The starting design is a 74-residue helical minibinder set against the ribosomal RNA small subunit methyltransferase NEP1 from Microsporidia. Every structure and binding outcome here comes from computation, not experiment.

Target: MDQIVFVICQASLTQNTCKHSKGPRSKRCFNCLFKPNSVSRDKKKSNYKSERTDITHQCLLTLLDSPLNKAGKLKVFIHTTQNALIEVNPATRIPRTLSRFNGLMSQLLSKLKIRAVTGEVLLKVIKNPVTNYLTPNAVRVELCQVGSKINKDELIKKMDRGYVFFVNAIPSGEDGTCEYAEIKMKVSDYGLSAALCCGKVCNIFEEILNIF

Starting design: SEARRELRRLVLAYRDEFMAAYRETGDGRRNLLAALNGLVQDALEKGIEDADEITKAKEAVHDEAFAKLDELEQ

Modelled complex:
């Protein structure tokens, strides 16, 4: 087994289609017409909740900073609420602040690729479904509170097949919405943040693979 | 080119999808973003990889949707 895959599901990301500069507003611009905190044509403005881009941000920081990723054993995809699918290069350095992260993701969703100075593609919008990029035999697991307790000894038994973990990065979503998962697991009897769940799974595989 | 013709067809289709969803839900922001991302996915599935052309098509959906919204306010 060469890699453990995480798919960050139902991810909210900042997406900006506005073309005008910081100067004059355009009444025909998406950001000017449908802004969350201004007069808007959206009939549901009064029920607006801020998009939880911070959940996706923290998951990415946790995954990409992990020893598992530094050892070359981790692969990450992001699947957004608007059905964008993003491939994340393990070498990507995620901005440490939410504001810079939101800017980077907005740029990605506009230009479809982000490259390093060296020319290497770090982030790329790719075509669905995510299963086209997964090995057919991989164990596909959804992390959710109604799942069975994750067990290191059981994980070891199927290490040769590889693992894919689906993690829902939403503030109000339901468990069990991932159609691709075969089984469900929980990492604690307590409700934990998505990022902490990612970290706990990474730690288990770091112990299995003797990565410190 | 053939890619540009296909992208124009997608613009019209996703403009119409946005308008139908907006009329039903009243949620313009979410449904416009869904239409834009749907166009990108459809273009990628059809083998169109020119990011600049896809971006132009997304802008065209935006402009077409606004034109239709202006018609509704008449």
């Amino acid at each position: 087994m060469d890699q453990i895959v995480f798919v960050i599901c139902q991810a909210s990301l900042t997406q900006n289609t506005c073309k005008h500069s910081k100067g004059p507003r355009s009444k025909r611009c998406f950001n000017c017409l449908f802004k969350p905190n201004s007069v808007s044509r959206d009939k549901k403005k009064s029920n607006y909740k801020s998009e939880r881009t911070d959940i996706t941000h923290q998951c990415l920081l946790t995954l990409l900073d992990s020893p598992l990723n530094k050892a070359g054993k981790l692969k990450v995809f992001i699947h957004t609420t608007q059905n964008a699918l993003i491939e994340v290069n393990p070498a990507t350095r995620i901005p440490r602040t939410l504001s810079r992260f939101n800017g980077l993701m907005s740029q990605l969703l506009s230009k479809l690729k982000i490259r390093a100075v060296t020319g290497e593609v770090l982030l790329k919008v790719i075509k669905n479904p995510v299963t086209n990029y997964l090995t057919p035999n991989a164990v596909r697991v959804e992390l959710c509170q109604v799942g069975s307790k994750i067990n290191k000894d059981e994980l070891i038994k199927k290490m040769d097949r590889g693992y894919v973990f689906f993690v829902n990065a939403i503030p109000s979503g339901e468990d069990g919405t991932c159609e691709y998962a075969e089984i469900k697991m929980k990492v604690s009897d307590y409700g934990l943040s998505a990022a902490l769940c990612c970290g706990k799974v990474c730690n288990i595989f770091e112990e299995i693979l003797n990565i410190f | 080119s053939e890619a540009r013709r296909e992208l124009r067809r997608l613009v019209l289709a996703y403009r119409d999808e946005f308008m139908a969803a907006y009329r039903e839900t009243g949620d313009g922001r979410r449904n416009l973003l869904a239409a834009l991302n749907g166009l990108v996915q459809d273009a990628l599935e059809k083998g169109i990889e020119d990011a600049d052309e896809i971006t132009k098509a997304k802008e065209a959906v935006h402009d077409e949707a606004f034109a239709k919204l202006d018609e509704l306010e008449q």

The binder meets the target mainly through its second and third helices. Its Arg29, Leu32, Leu33 and His62 gather around the target's Phe30, while its Val40 and Ile54 rest against the target's Leu112. The binder's Tyr22, Gly26 and Gly28 form hydrogen bonds along the target's stretch from Arg41 to Lys43. Each new design is made from, and compared with, the best so far, called the working design. Mutations are always in the binder.

## Design 1

Problem: What does Arg29Thr, in the second helix, do to the starting design?

Solution: It is predicted to diminish binding sharply. Arg29 lies against the target's Phe30, and with threonine the binder cannot be placed reliably. This arrangement may depend on arginine's long reach.

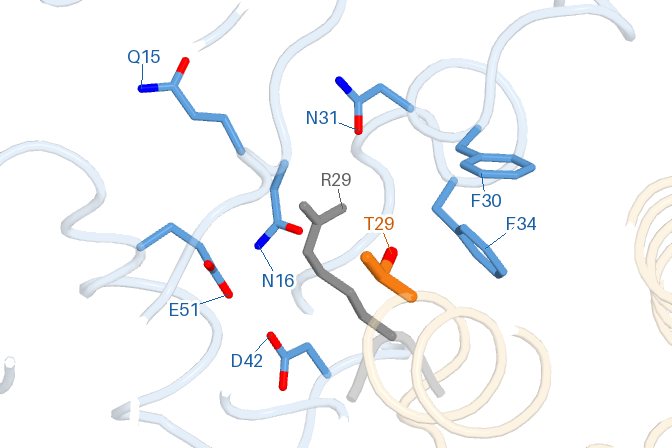
Arg29Thr near the target's Gln15, Phe30 and Phe34, with the old side chain gray, the new one orange and target residues blue. In every panel, a dashed line is a polar contact in that particular model; a bond that most other predictions lack is treated as absent in the text.

## Design 2

Problem: How does Arg30Asn, one position along, fare?

Solution: The predicted effect is neutral. Arg30 has no consistent partner, and asparagine only grazes the target's Gln82, so little is lost or gained. The starting design stays.

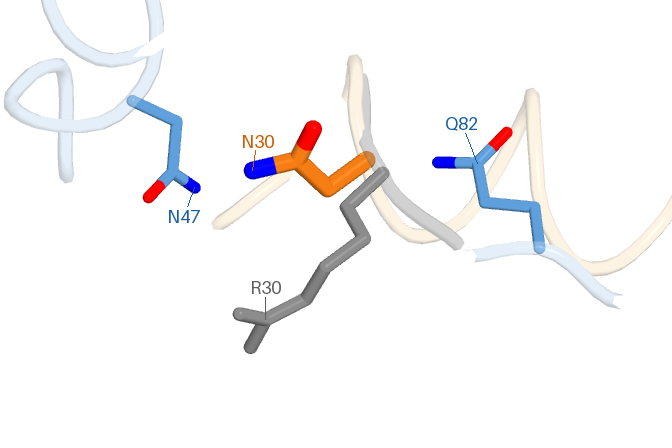
Arg30Asn with the target's Asn47 and Gln82.

## Design 3

Problem: What follows from Arg29Phe?

Solution: The mutation is predicted to be strongly deleterious. A ring might seem a good partner for the target's Phe30, but no dependable complex emerges. Bulk alone apparently cannot replace arginine's flexibility and polar tip.

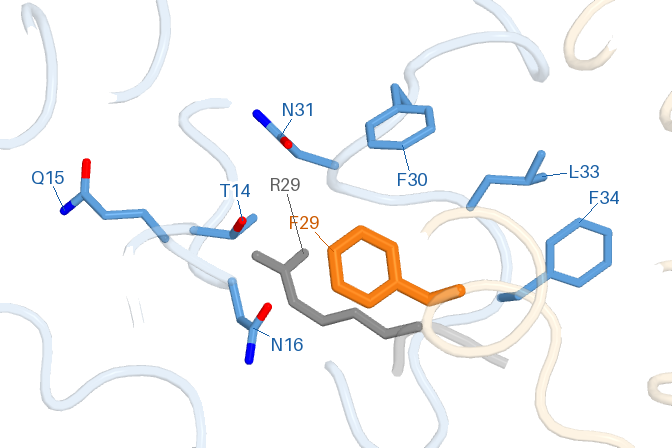
Arg29Phe among the target's Gln15, Phe30, Leu33 and Phe34.

## Design 4

Problem: How does Asn37Phe, midway along the second helix, affect the design?

Solution: It is predicted to boost binding. Asparagine's hydrogen bond to the target's Gln15 gives way to a ring nestled against the target's Gln82, Ala84 and Leu109. The binder's Leu32 also gains the target's Phe34, while the binder's Leu33 leaves Gln15. Covering this largely nonpolar patch probably outweighs the lost bond. This becomes the working design.

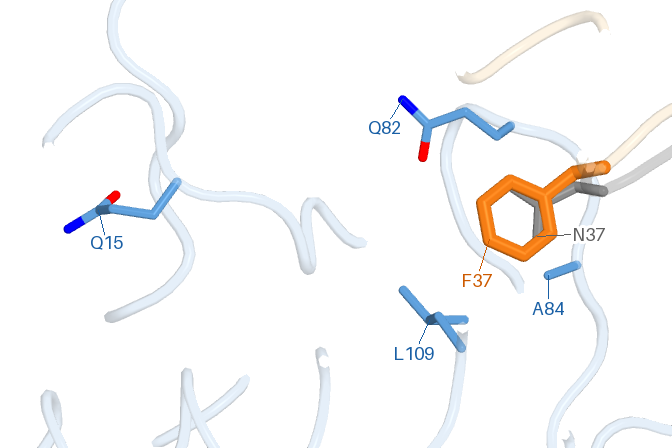
Asn37Phe with the target's Gln15, Gln82, Ala84 and Leu109.

## Design 5

Problem: With Phe37 in place, what does Arg29Thr do?

Solution: Predicted binding again falls steeply. Arg29 now hydrogen-bonds to the target's Asn31 and Gln15 backbone and leans on its Phe34. Threonine is probably too short to do all this, and the model finds no trustworthy placement.

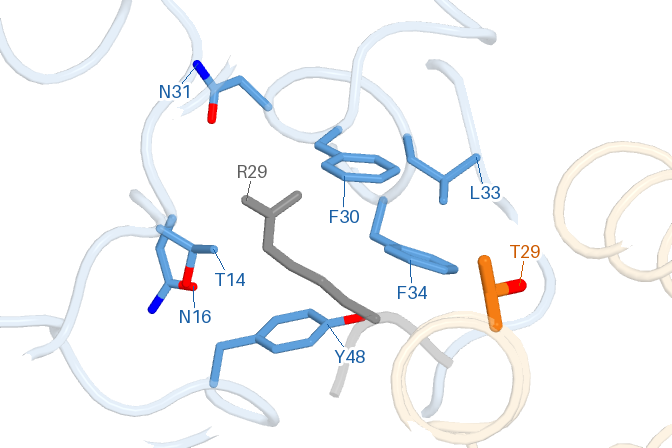
Arg29Thr overlaid on the earlier pose, near the target's Phe30, Asn31 and Phe34.

## Design 6

Problem: What is the effect of Ile54Leu, in the third helix?

Solution: It is predicted to be highly deleterious. Ile54 touches the target's Leu112, and with leucine the binding mode becomes uncertain. The two side chains differ only in branching, so shape may matter here, though the contacts do not explain so large a loss.

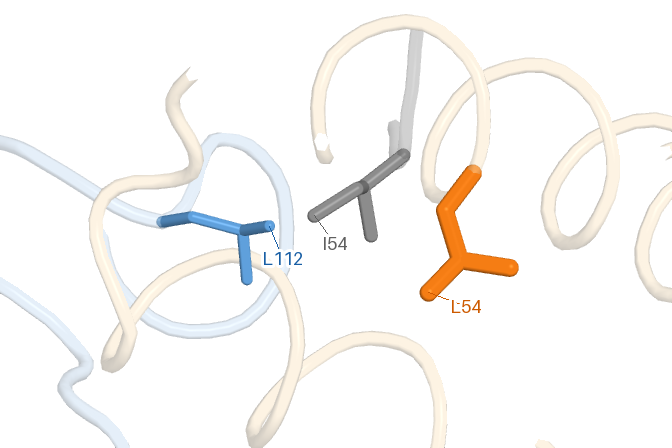
Ile54Leu overlaid on the earlier pose, beside the target's Leu112.

## Design 7

Problem: How does the neighbouring Thr55Ser fare?

Solution: A large boost in binding is predicted. Serine keeps threonine's hydrogen bond to the backbone of the target's Ser110 and adds contact with its Lys111. Shedding a methyl group while keeping the hydroxyl may let the helix settle more snugly. Ser55 joins Phe37 in the working design.

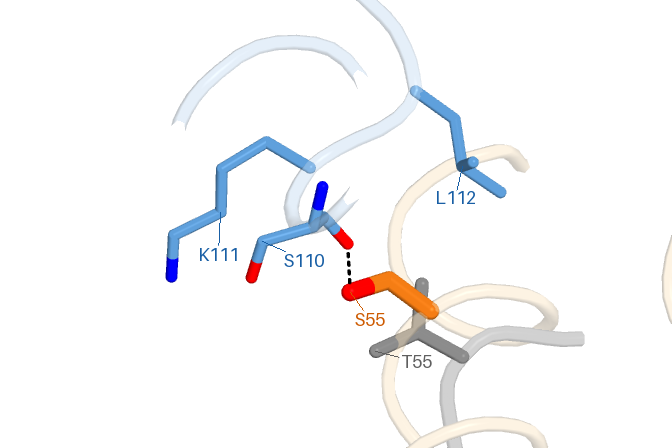
Thr55Ser with the target's Ser110, Lys111 and Leu112.

## Design 8

Problem: What happens with Arg30Tyr?

Solution: This is predicted to diminish binding greatly. Arg30 only brushes the target's Ser46 and Asn47, yet with tyrosine no reliable complex forms. Since asparagine was tolerated earlier, the rigid ring may be hard to accommodate, but the contacts leave the cause open.

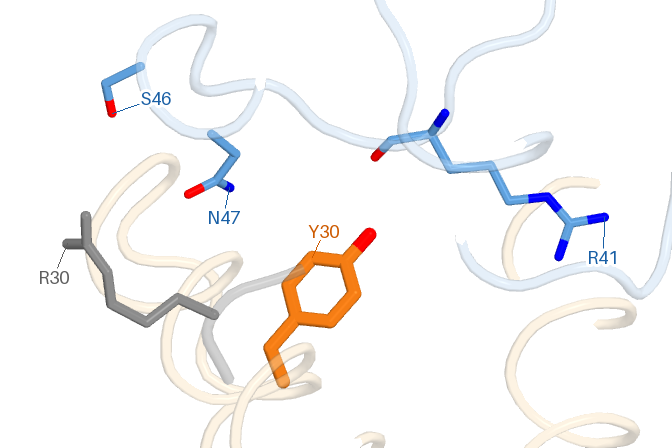
Arg30Tyr overlaid on the earlier pose, near the target's Arg41, Ser46 and Asn47.

## Design 9

Problem: What does Lys58Met do in the third helix?

Solution: It is predicted to be neutral. Lysine's hydrogen bond to the backbone of the target's Leu109 is exchanged for nonpolar contact with its Phe30 and Leu112. The binder moves, bringing its Arg29, Leu32 and Leu33 to the target's Leu33, but giving up bonds to the target's Asp42 and the contact between Arg29 and Phe30. Gains and losses seem to cancel, and the mutation is not kept.

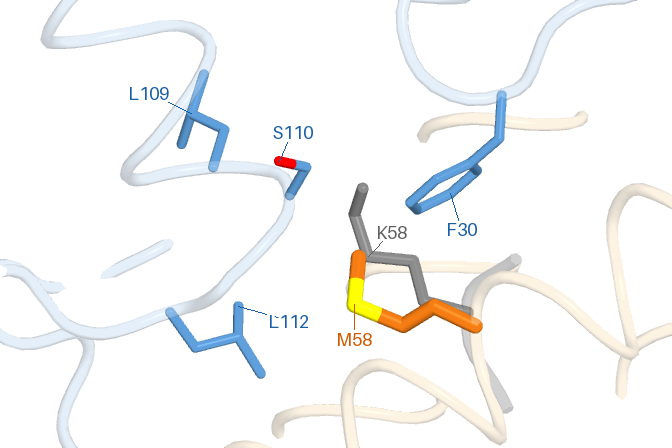
Lys58Met with the target's Phe30, Leu109 and Leu112.

## Design 10

Problem: How do Gly28Val, Arg29Thr and Lys58Met fare together?

Solution: The combination is predicted to be beneficial. The binder repositions, losing its hydrogen bonds to the target's stretch from Arg41 to Lys43. Val28 has no lasting partner, and Thr29 touches only the target's Gln15, where arginine had a wide network including a salt bridge to Glu51. In return, Met58 meets the target's Phe30, Phe34 and Leu112, the binder's Leu32 and Leu33 reach the target's Leu33, and the binder's Leu33 also gains Phe34.

This more hydrophobic arrangement may no longer need arginine, which would explain why threonine is now tolerated. No single mutation can take the credit, and all three enter the working design.

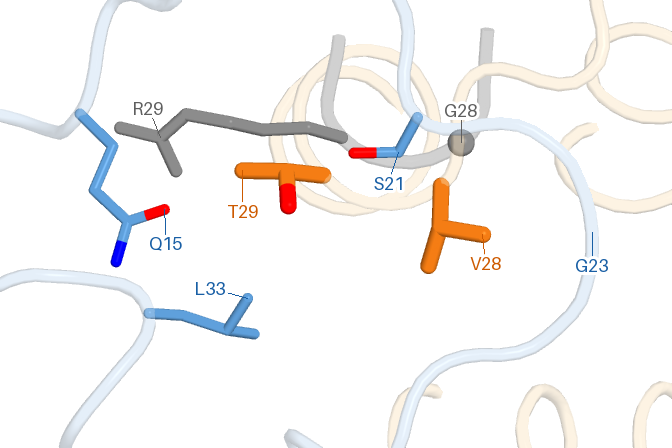
Arg29Thr and Gly28Val, with the old binder overlaid on the new pose, near the target's Gln15, Ser21, Gly23 and Leu33.

## Design 11

Problem: What is the result of Met58Glu?

Solution: The prediction is strongly deleterious. Met58 sits among the target's Phe30, Phe34 and Leu112, and with glutamate the binder finds no convincing position. Burying a carboxylate there is probably costly. Lysine, tolerated earlier, has a longer nonpolar stem and could donate a hydrogen bond to the target's backbone.

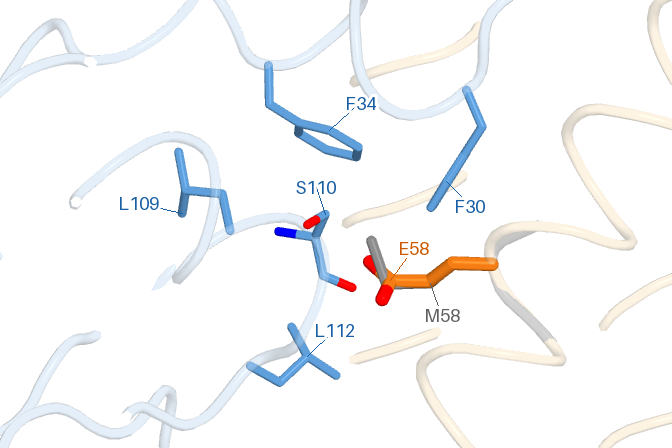
Met58Glu overlaid on the earlier pose, among the target's Phe30, Phe34 and Leu112.

## Design 12

Problem: What do Phe37Asp, Met58Lys and Glu73Asp do as a set?

Solution: They are predicted to diminish binding severely. The complex becomes unreliable once charges replace Phe37 and Met58, which both touch the target's Phe34, and the side chain meeting its Pro24 is shortened. Aspartate seems especially ill suited to the patch at the target's Ala84 and Leu109, but the three effects cannot be separated.

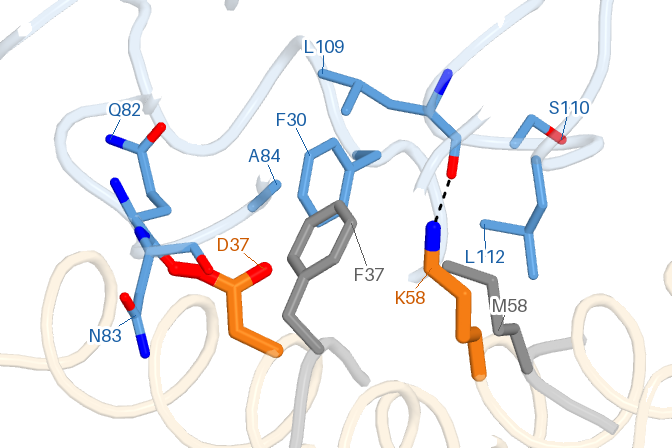
Phe37Asp and Met58Lys near the target's Phe30, Ala84, Leu109 and Leu112.

## Design 13

Problem: How does the design respond to Asp27Tyr, Leu32Tyr and Phe66Tyr?

Solution: Together they are predicted to be deleterious. Tyr27, in a loop, skims the target's Asp42 and Ser46. Position 32 trades the target's Leu33 for Phe34, and position 66 trades its Arg28 for Arg41. The binder slides, gaining backbone bonds to the target's Asp42 but losing its Pro24. The new fit appears poorer, though no one tyrosine can be blamed.

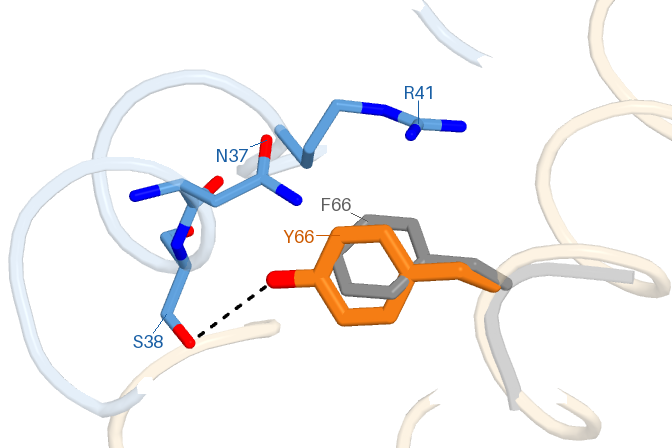
Phe66Tyr, with the old binder overlaid on the new pose, near the target's Asn37, Ser38 and Arg41.

## Design 14

Problem: What comes of Gly26Ser, Leu33Thr and Glu45Asp?

Solution: A large drop in binding is predicted. Position 26 stays clear of the target. Thr33 keeps the target's Gln82 but loses its Leu33 and Phe34, and Asp45 only grazes the Lys127 that glutamate lay against. The binder's Leu36 and Glu73 also lose contacts, while its His62 gains the target's Cys29. Thinner hydrophobic coverage is a plausible cause, though no mutation is isolated.

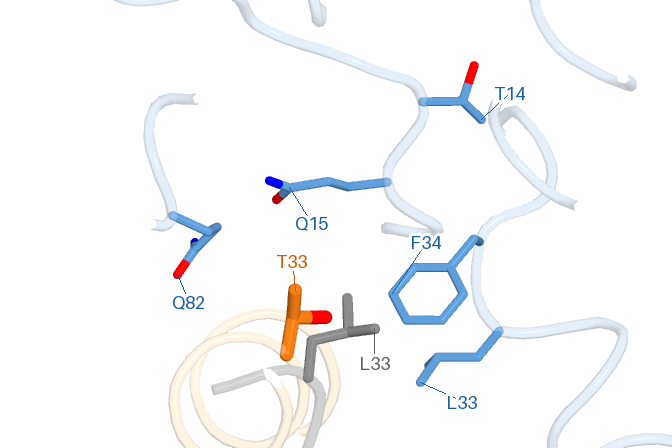
Leu33Thr with the target's Leu33, Phe34 and Gln82.

## Design 15

Problem: What does Leu33Pro do alone?

Solution: It is predicted to diminish binding. Like threonine, proline retains the target's Gln82 but loses its Leu33 and Phe34. New contacts from the binder's Leu36 and His62 evidently do not compensate. Leucine's reach seems to matter, and proline may also strain the helix.

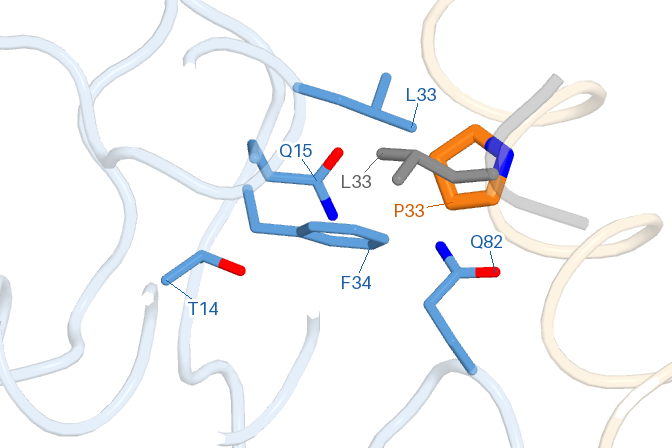
Leu33Pro with the target's Leu33, Phe34 and Gln82.

## Design 16

Problem: How do Leu33Val, Leu44Glu and Glu59Asn fare together?

Solution: The set is predicted to be very deleterious. No credible placement remains. Valine shortens position 33, glutamate puts a charge where leucine met the target's Ile126 and Lys127, and asparagine shortens a side chain lying against its Phe30. Any of these could contribute.

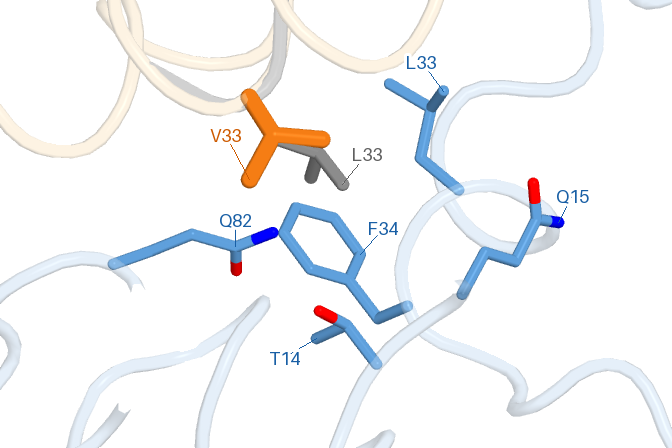
Leu33Val overlaid on the earlier pose, near the target's Leu33, Phe34 and Gln82.

## Design 17

Problem: What is the effect of Ser55Gly?

Solution: Predicted binding is greatly diminished. The hydrogen bond to the backbone of the target's Ser110 disappears, leaving faint contact with its Ser110 and Leu112, and the binder's Glu73 loses the target's Pro24. Glycine may also loosen the helix. Taken with threonine's result, this suggests that the site needs a hydroxyl with little bulk.

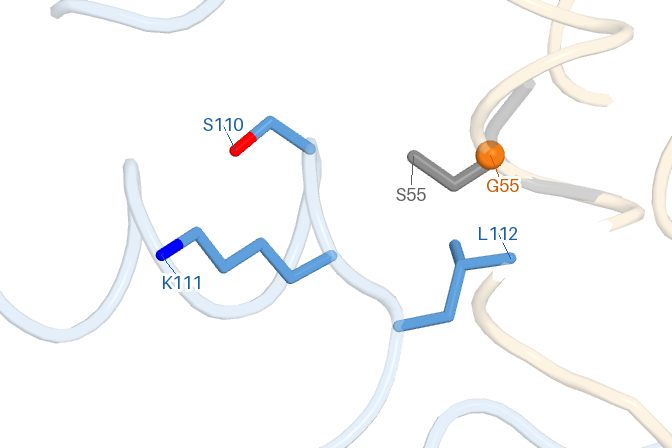
Ser55Gly with the target's Ser110, Lys111 and Leu112.

## What the target favors

The best overall is Design 10, carrying Gly28Val, Arg29Thr, Asn37Phe, Thr55Ser and Lys58Met. It is predicted to bind far better than the starting design, with a confidently modelled interface.

Final design: SEARRELRRLVLAYRDEFMAAYRETGDVTRNLLAALFGLVQDALEKGIEDADEISKAMEAVHDEAFAKLDELEQ

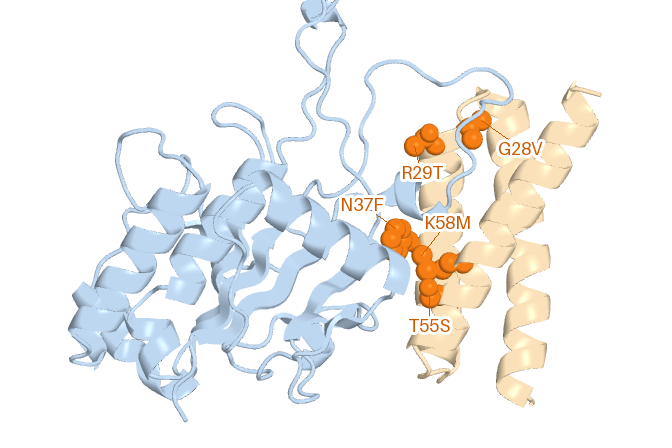
The whole final complex, with the target pale blue, the binder pale orange and side chains that differ from the start as orange spheres.

The predictions favor hydrophobic coverage of the target's Phe30, Leu33, Phe34, Leu109 and Leu112. On the binder, that means an aromatic ring at 37, leucine's reach at 33, isoleucine at 54 and, in the final pose, methionine at 58. Serine at 55 supplies a compact hydrogen bond to the target's Ser110 backbone. Around this core, the binder's Gln41 bonds to the target's Ile126 and Asn128, and its Asp70 pairs with the target's Arg28, though neither was varied.

The predictions disfavor glutamate at 58, leucine at 54, glycine at 55, proline at 33 and tyrosine at 30. Charges at 37 or 44 also look unwise, but were tried only in combinations. Position 29 depends on context: arginine is favored in the earlier pose, and threonine is accepted only alongside Val28 and Met58.